Substitutions in a nanobody against a Streptomyces DUF6881 domain-containing protein

Target sequence: MERAKFVEYWKVDWLHDFQNEPTRFYSEIGHDGYEVRKIQHYRDGRRLKADEFHESAEIGLSEIPVGAIEDVASQPDFAACLINREEFEQAWQSASWSTGVSGSPSKET

Starting nanobody (VHH) sequence: QLQLVESGGGLVQAGGSMRLSCAASRNIRSFPMGWHRQAPGKQRELVAKILPLSRGYADSVKGRFTISRDNTKNTVYLQMNSLKVEDTAVYYCAAEEKSDEEDYWGQGTQVTVSS

Predicted starting complex, target first:
Amino acid sequence: MERAKFVEYWKVDWLHDFQNEPTRFYSEIGHDGYEVRKIQHYRDGRRLKADEFHESAEIGLSEIPVGAIEDVASQPDFAACLINREEFEQAWQSASWSTGVSGSPSKET
Amino acid sequence: QLQLVESGGGLVQAGGSMRLSCAASRNIRSFPMGWHRQAPGKQRELVAKILPLSRGYADSVKGRFTISRDNTKNTVYLQMNSLKVEDTAVYYCAAEEKSDEEDYWGQGTQVTVSS
Repeated sequence: MERAKFVEYWKVDWLHDFQNEPTRFYSEIGHDGYEVRKIQHYRDGRRLKADEFHESAEIGLSEIPVGAIEDVASQPDFAACLINREEFEQAWQSASWSTGVSGSPSKET
Repeated sequence: QLQLVESGGGLVQAGGSMRLSCAASRNIRSFPMGWHRQAPGKQRELVAKILPLSRGYADSVKGRFTISRDNTKNTVYLQMNSLKVEDTAVYYCAAEEKSDEEDYWGQGTQVTVSS
């Protein structure tokens, strides 16, 4: 890691027409640029979270450094901004762990 | 309207590696894509899923399998390392369709892991 980086918190909205895919991501980005916590919000009101020890096929942490938020924000179907820790923690507290069955949409039997 | 064709399966020894490919008939940049597998006598299970900003793996394959996408080739890959006999299955590529429509599925490719 060439540069010291403070922990960052991202909020990213994904505009799409899929019914069972997340529309919002929250990410905690560690000082090395890797995602350390993630939250996904869904159209049906589900809010899933993941960390190093709790991942699933529906939600998992980035396996590479996430890069700059500006690269996400420049894409046409995404809106991205930095948020503070308090907003992230509120979203974290309202989210649930994935159990492997909570993300079983009707399209995946 | 979207066709998926899997390839790359075959026979491999336990501990070995294999890469599956899923070629799509058109651009897949915006599709949620996944790999599923079905072993004999078992239900089909989601193995790995890729979204524009997220990837996920079933517990049984985490750390051994990697899903990736090459949008310039309209192709999704599943890199499978440290293969075990219990990974033996038919592997299917899938793409999620919008609400009220069925997902797209490939025909499947057989992966057989021998001890």

The site combined a hydrophobic patch (target V12, W14, F25, V72 and F78) with acidic loops spanning target H16 to P22 and E55 to E63. The nanobody's CDR2 covered the patch and ran along the second loop, while CDR1 and CDR3 faced the first. All structures and outcomes here were predicted rather than measured, and real binding may differ. Numbering is sequential along each chain, not by an antibody scheme, and residues belong to the nanobody unless marked as the target's.

1. K98→D was predicted to be neutral for binding. In CDR3, K98 had rested against target D17. The aspartate kept that contact and added target F18, but put two negative charges close together, so gain and cost may have cancelled. The starting sequence remained the working design, the one on which further substitutions were made.

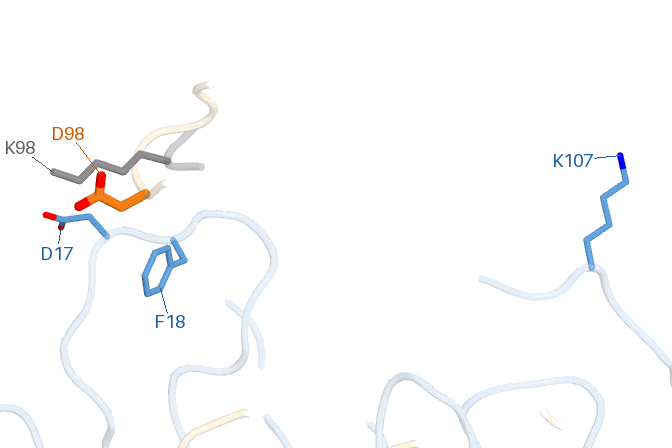
K98→D near target D17 and F18, with the old side chain in gray, the new one in orange and target residues in blue. Only one of the repeated predictions is pictured each time, with dashes for its possible hydrogen bonds; the text counts only contacts that most of the models share.

2. L53→Y/E96→N was evaluated for its effect on binding, and the prediction was unfavorable. L53 in CDR2 had nestled among target V12, F25, V72 and F78, its backbone hydrogen-bonded to target K38. Tyrosine retained only target V72 and F78, and the nanobody shifted. In CDR3, N96 replaced a like-charge pairing with a hydrogen bond to target E21. That made the bulky tyrosine the likelier culprit, though the effects were not separated. Neither substitution was kept.

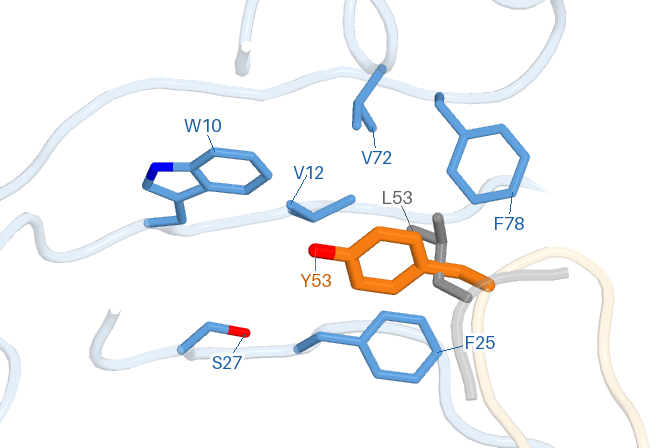
L53→Y among target V12, F25, V72 and F78.

3. Variant P52→S/S99→P behaved in the model as a severely compromised binder and was dropped. P52 in CDR2 had lain against target W14 and F78, while S99 in CDR3 only grazed target D17 and Q19. The variant could not be placed reliably, leaving no new contacts to interpret. Proline restricts the backbone, so removing one or adding one could have reshaped either loop.

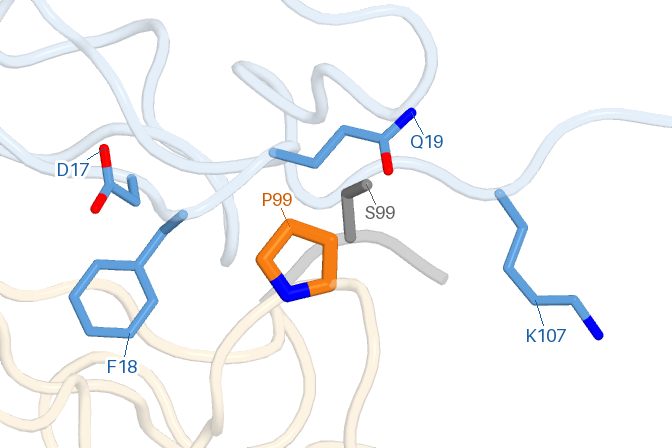
S99→P near target D17, F18 and Q19.

4. P52→W/E96→Y was predicted to be strongly unfavorable for binding. Again no dependable binding geometry emerged. Tryptophan may have disturbed the loop shape that held P52 against target W14 and F78, but a tyrosine near target E21 could also have contributed. The working design was unchanged.

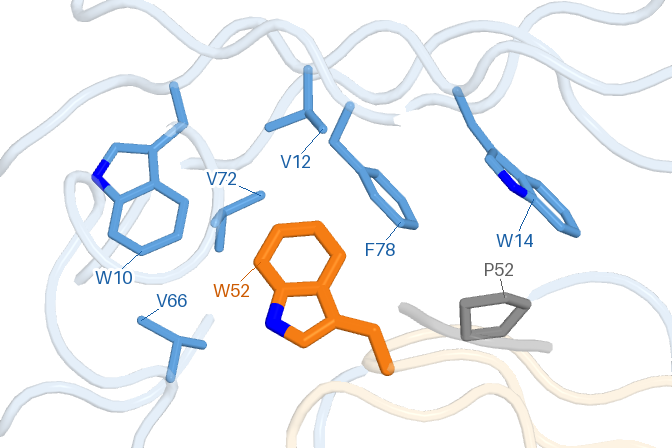
P52→W with target V12, W14, V72 and F78.

5. S30→N/S99→G was assessed for binding, and the computed verdict was favorable. N30 in CDR1 only brushed target W14 and F18, as serine had. G99 formed a backbone-to-backbone hydrogen bond with target D17, and F31 settled against target F18. Glycine's flexibility may have let CDR3 approach more closely, although neither substitution was tried alone. Both entered the working design.

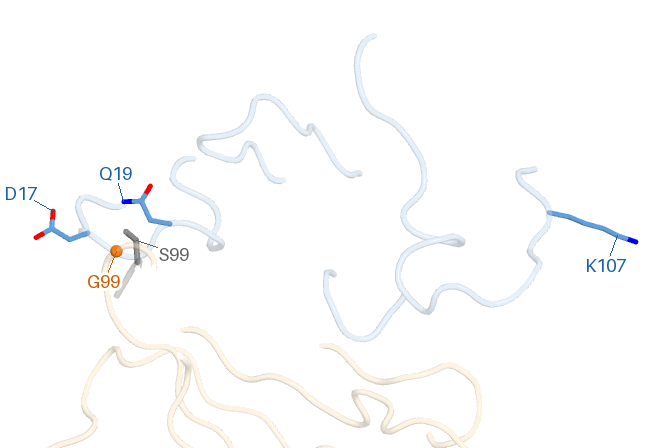
S99→G near target D17 and Q19.

6. Variant E97→L was modelled as a binder about equivalent to the working design and was not kept. Either side chain at this CDR3 position scarcely reached target F18. R55 gained a salt bridge to target E63, while K49 lost one to target E58. The recent F31 and G99 contacts also disappeared, suggesting that they were not indispensable.

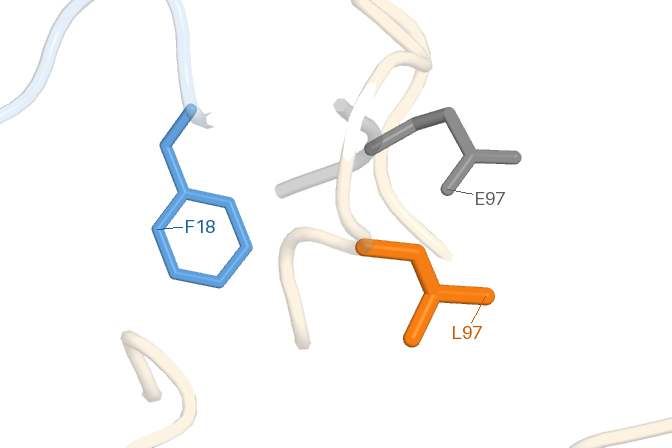
E97→L beside target F18.

7. P52→F was strongly unfavorable for predicted binding. Phenylalanine reached target V12, F25 and V72 and retained target F78, but gave up target W14. Its neighbor L53 lost target V12, and F31 and K49 also lost contacts. The ring seemed to compete for space that L53 already used, and it lacked proline's backbone constraint. Touching more hydrophobic residues did not make a better fit, and P52 stayed.

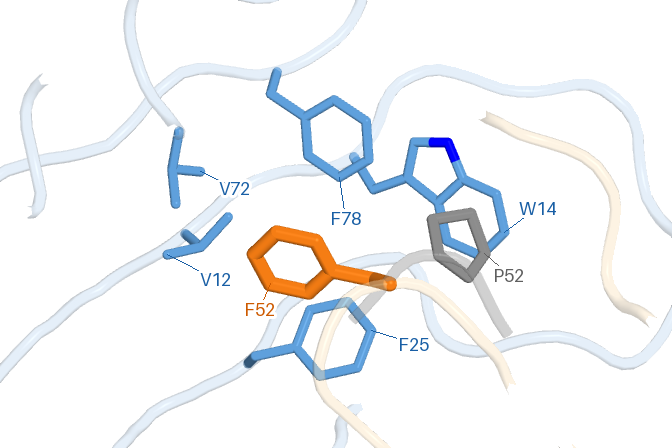
P52→F among target V12, W14, F25, V72 and F78.

8. L53→Y/G99→L was evaluated, and the predicted effect on binding was unfavorable. Y53 lay against target Q75 and F78, without leucine's contacts to target V12, F25, V72 and K38. R55 also lost its backbone hydrogen bond with target G60, whereas L99 preserved the one with target D17. As in design 2, a poor fit of tyrosine in the patch was plausible but not isolated. Both substitutions were discarded.

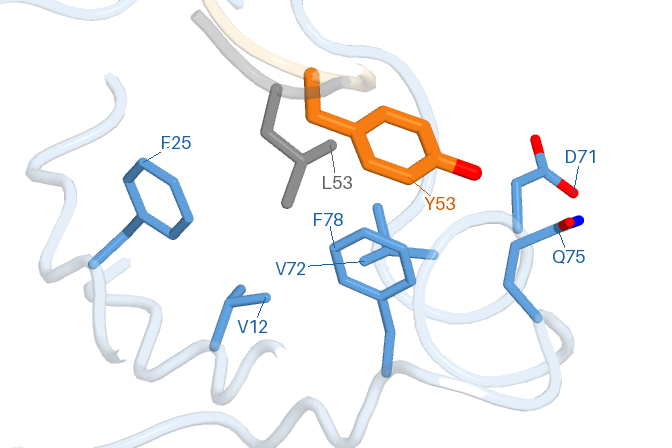
L53→Y with target V12, F25, V72, Q75 and F78.

9. Variant E96→K behaved in the model as an improved binder. E96 had held a negative charge beside target E21, and lysine turned that pairing into a salt bridge while still touching target F18 and hydrogen-bonding to target N20. Elsewhere, R29 and D100 gained hydrogen bonds to target Q75 and Q19, respectively, while F31, L46 and S54 lost contacts. Replacing repulsion with attraction was the simplest explanation. K96 joined the working design.

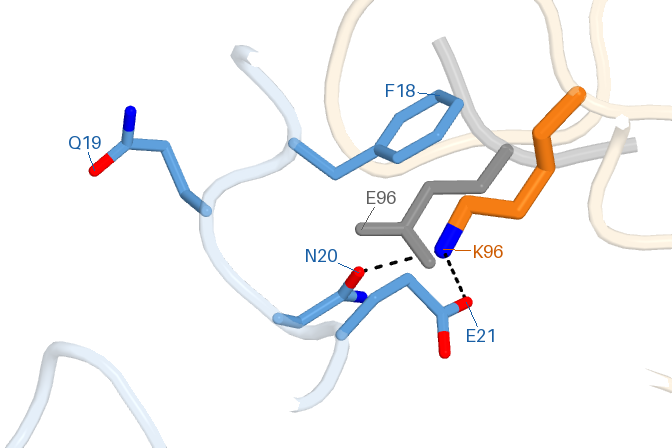
E96→K with target F18, Q19, N20 and E21.

10. R29→S was predicted to be unfavorable for binding. The long CDR1 arginine had hydrogen-bonded to target Q75, whereas serine made no lasting contact with the target. The shorter side chain probably could not span the gap, and R29 was retained.

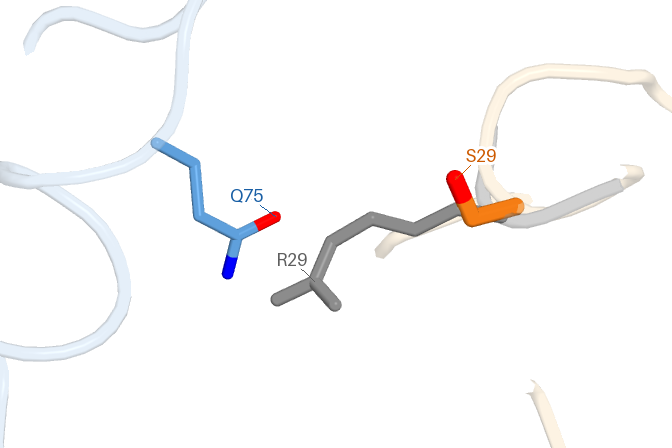
R29→S near target Q75.

11. A58→W was assessed for binding, and the prediction was unfavorable. At this CDR2 position, alanine and tryptophan alike only skimmed target A57, so the large ring added no packing. R29 lost its hydrogen bond to target Q75, but the local contacts did not explain the decline. A58 stayed.

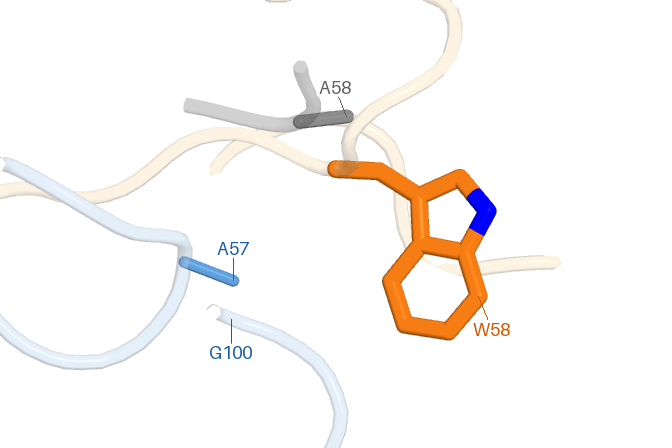
A58→W near target A57 and G100.

12. Variant P32→V/R55→L/K98→D was modelled as an improved binder. V32 in CDR1 kept proline's contacts with target F18 and E21. L55 in CDR2 gave up arginine's salt bridge to target E63 but packed against target G60 and E63, with the backbone hydrogen bond intact. Where K98 had by now only grazed target F18, D98 lay against target H16, D17 and F18 and hydrogen-bonded to the backbone of target D17, despite their like charges. Closer packing may have outweighed the losses, which included R29's bond to target Q75. No single substitution could be credited, and K98→D alone had been neutral in design 1. All three entered the working design.

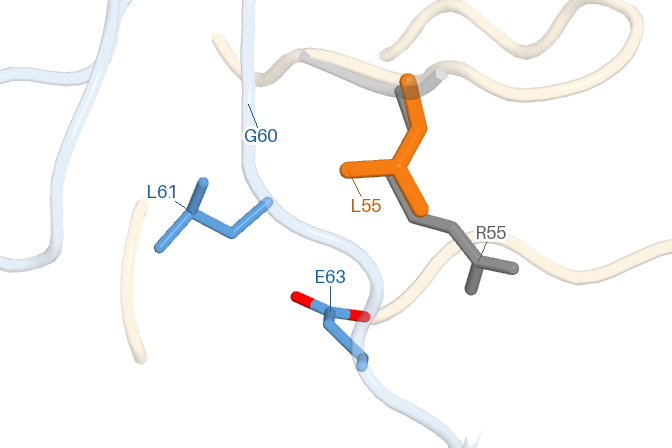
R55→L beside target G60, L61 and E63.

13. D98→E was predicted to be neutral for binding. Glutamate reproduced aspartate's packing against target H16, D17 and F18, along with its hydrogen bond to the target backbone. The position apparently had room for an extra methylene group but gained little from it. D98 stayed.

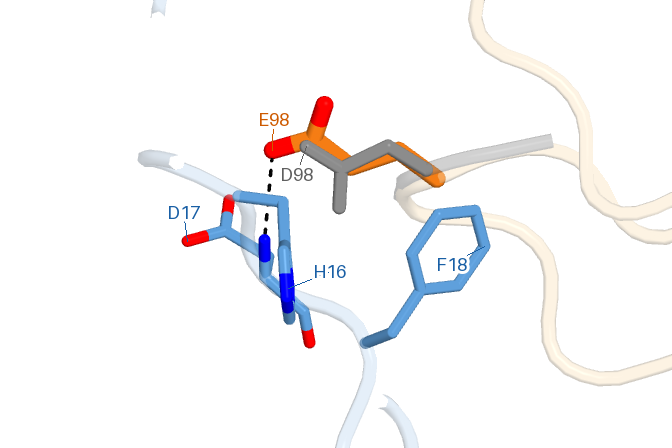
D98→E with target H16, D17 and F18.

14. N30→F/E97→W/D98→N was evaluated, and the computed effect on binding was strongly unfavorable. F30 gained packing against target Q75 and F78, while L53 lost its hold on target F78. W97 remained peripheral. N98 kept target H16 and the hydrogen bond, but no longer packed against target D17 and F18. Competition at the patch or a looser CDR3 could each have been responsible. None of the substitutions was kept.

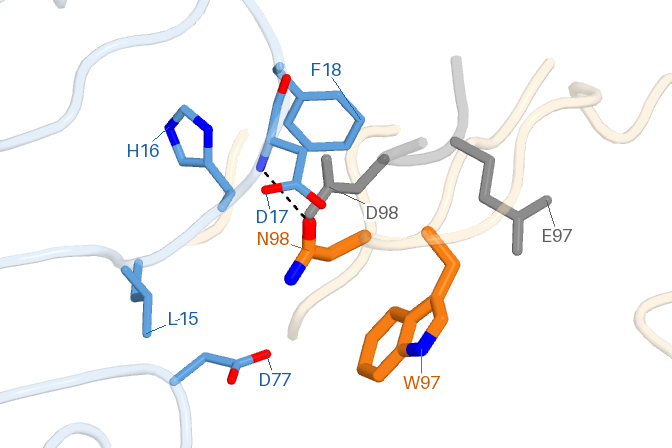
E97→W/D98→N near target H16, D17 and F18.

15. Variant P52→F/G56→H/D98→L behaved in the model as a severely compromised binder and was dropped. Its placement on the target was too uncertain to interpret. P52→F had been very damaging alone and might have sufficed here. Little could therefore be learned about replacing G56, which had hardly met target S56 and A57, or removing D98's hydrogen-bonding side chain.

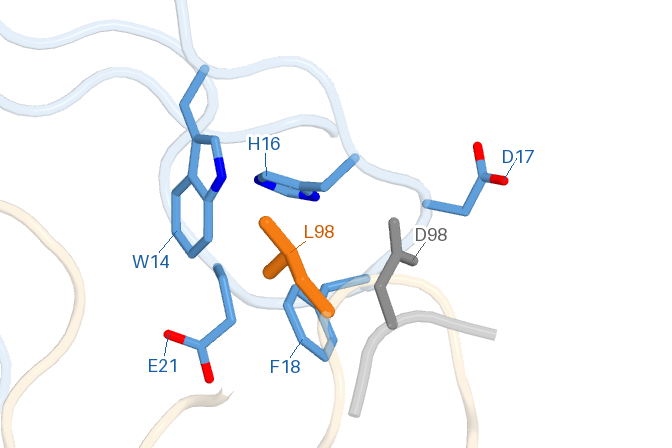
D98→L, with the variant laid onto the earlier design's pose, near target H16, D17 and F18.

16. E97→M was neutral for predicted binding. Methionine made only glancing contact with target F18, like glutamate and the earlier leucine. This side chain appeared to contribute little to the interface, and E97 stayed.

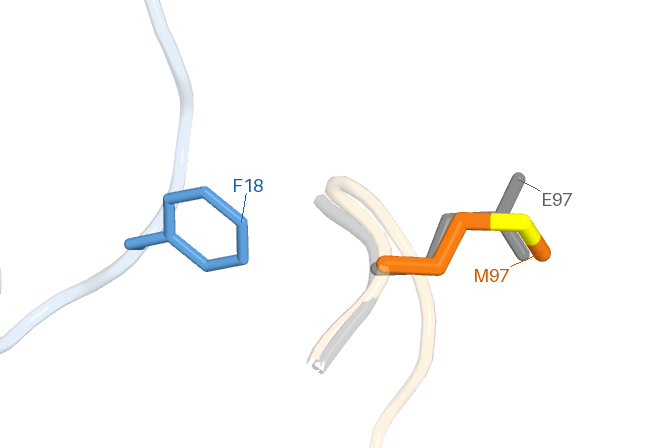
E97→M beside target F18.

17. L55→R/K96→Q was assessed for binding, and the prediction was strongly unfavorable. R55 recovered its salt bridge to target E63 but stopped packing against target G60. Uncharged Q96 lost the salt bridge to target E21 and most contact with target F18, and framework K62 lost its salt bridge to target E55. Design 9 pointed to the missing K96 as a likely cause, though position 55 may have shared the blame. Neither substitution was kept.

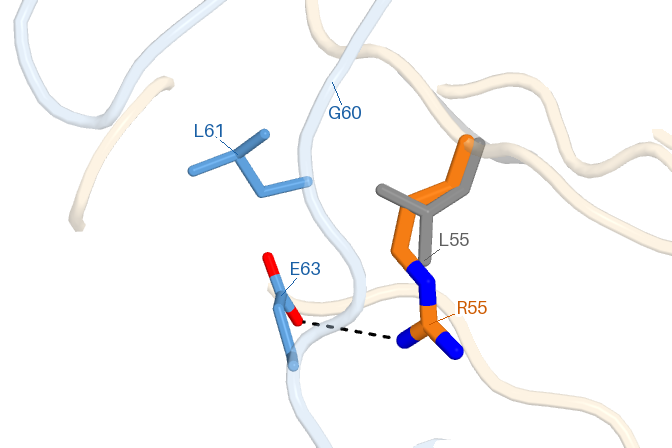
L55→R beside target G60, L61 and E63.

18. Variant P52→M was modelled as a severely compromised binder. Methionine left target W14 and lay against target Q75 and F78. The nanobody shifted, L51 lost target P22, and L53 lost target V72 and F78. This spread of effects suggested that proline positioned its neighbors as well as making contacts of its own. P52 was retained.

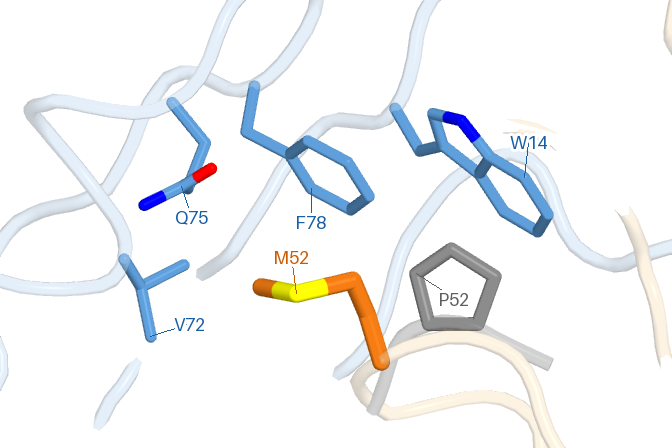
P52→M with target W14, V72, Q75 and F78.

The best overall was design 12, which carried S30→N/P32→V/R55→L/E96→K/K98→D/S99→G. It was predicted to bind far better than the starting nanobody, and its interface was modelled with confidence.

Final sequence: QLQLVESGGGLVQAGGSMRLSCAASRNIRNFVMGWHRQAPGKQRELVAKILPLSLGYADSVKGRFTISRDNTKNTVYLQMNSLKVEDTAVYYCAAKEDGDEEDYWGQGTQVTVSS

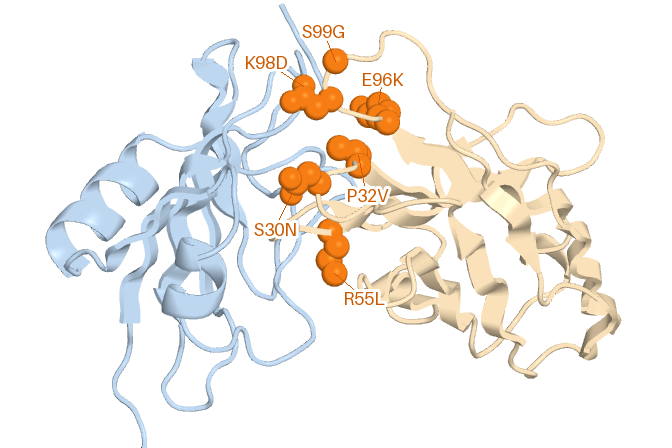
The whole final complex, with the target in pale blue, the nanobody in pale orange and side chains that differ from the start as orange spheres.

At the hydrophobic patch, the predictions favored compact nonpolar residues in CDR2: L51 against target W14 and P22, P52 against target W14 and F78, and L53 among target V12, F25, V72 and F78. Beside them, S54 hydrogen-bonded to target Q40, while L55 and Y57 paired their backbones with target G60 and A57 and packed against target E63.

At the acidic loops, they favored a positive side chain at position 96 to meet target E21, alongside salt bridges from K49 to target E21 and from K62 to target E55. Charge matching was not the whole story, since the best design had leucine at 55, and either aspartate or glutamate served at 98 by packing and bonding to the target backbone. N30, V32 and G99 were favored only as parts of combinations, and position 97 tolerated leucine or methionine.

The predictions argued most firmly against replacing P52, as every design that did so fared far worse. They also disfavored serine at 29, tryptophan at 58 and, on evidence from combined substitutions only, tyrosine at 53 and glutamine at 96. Overall, they favored preserving the shape of CDR2 and complementing target E21 over adding aromatic bulk.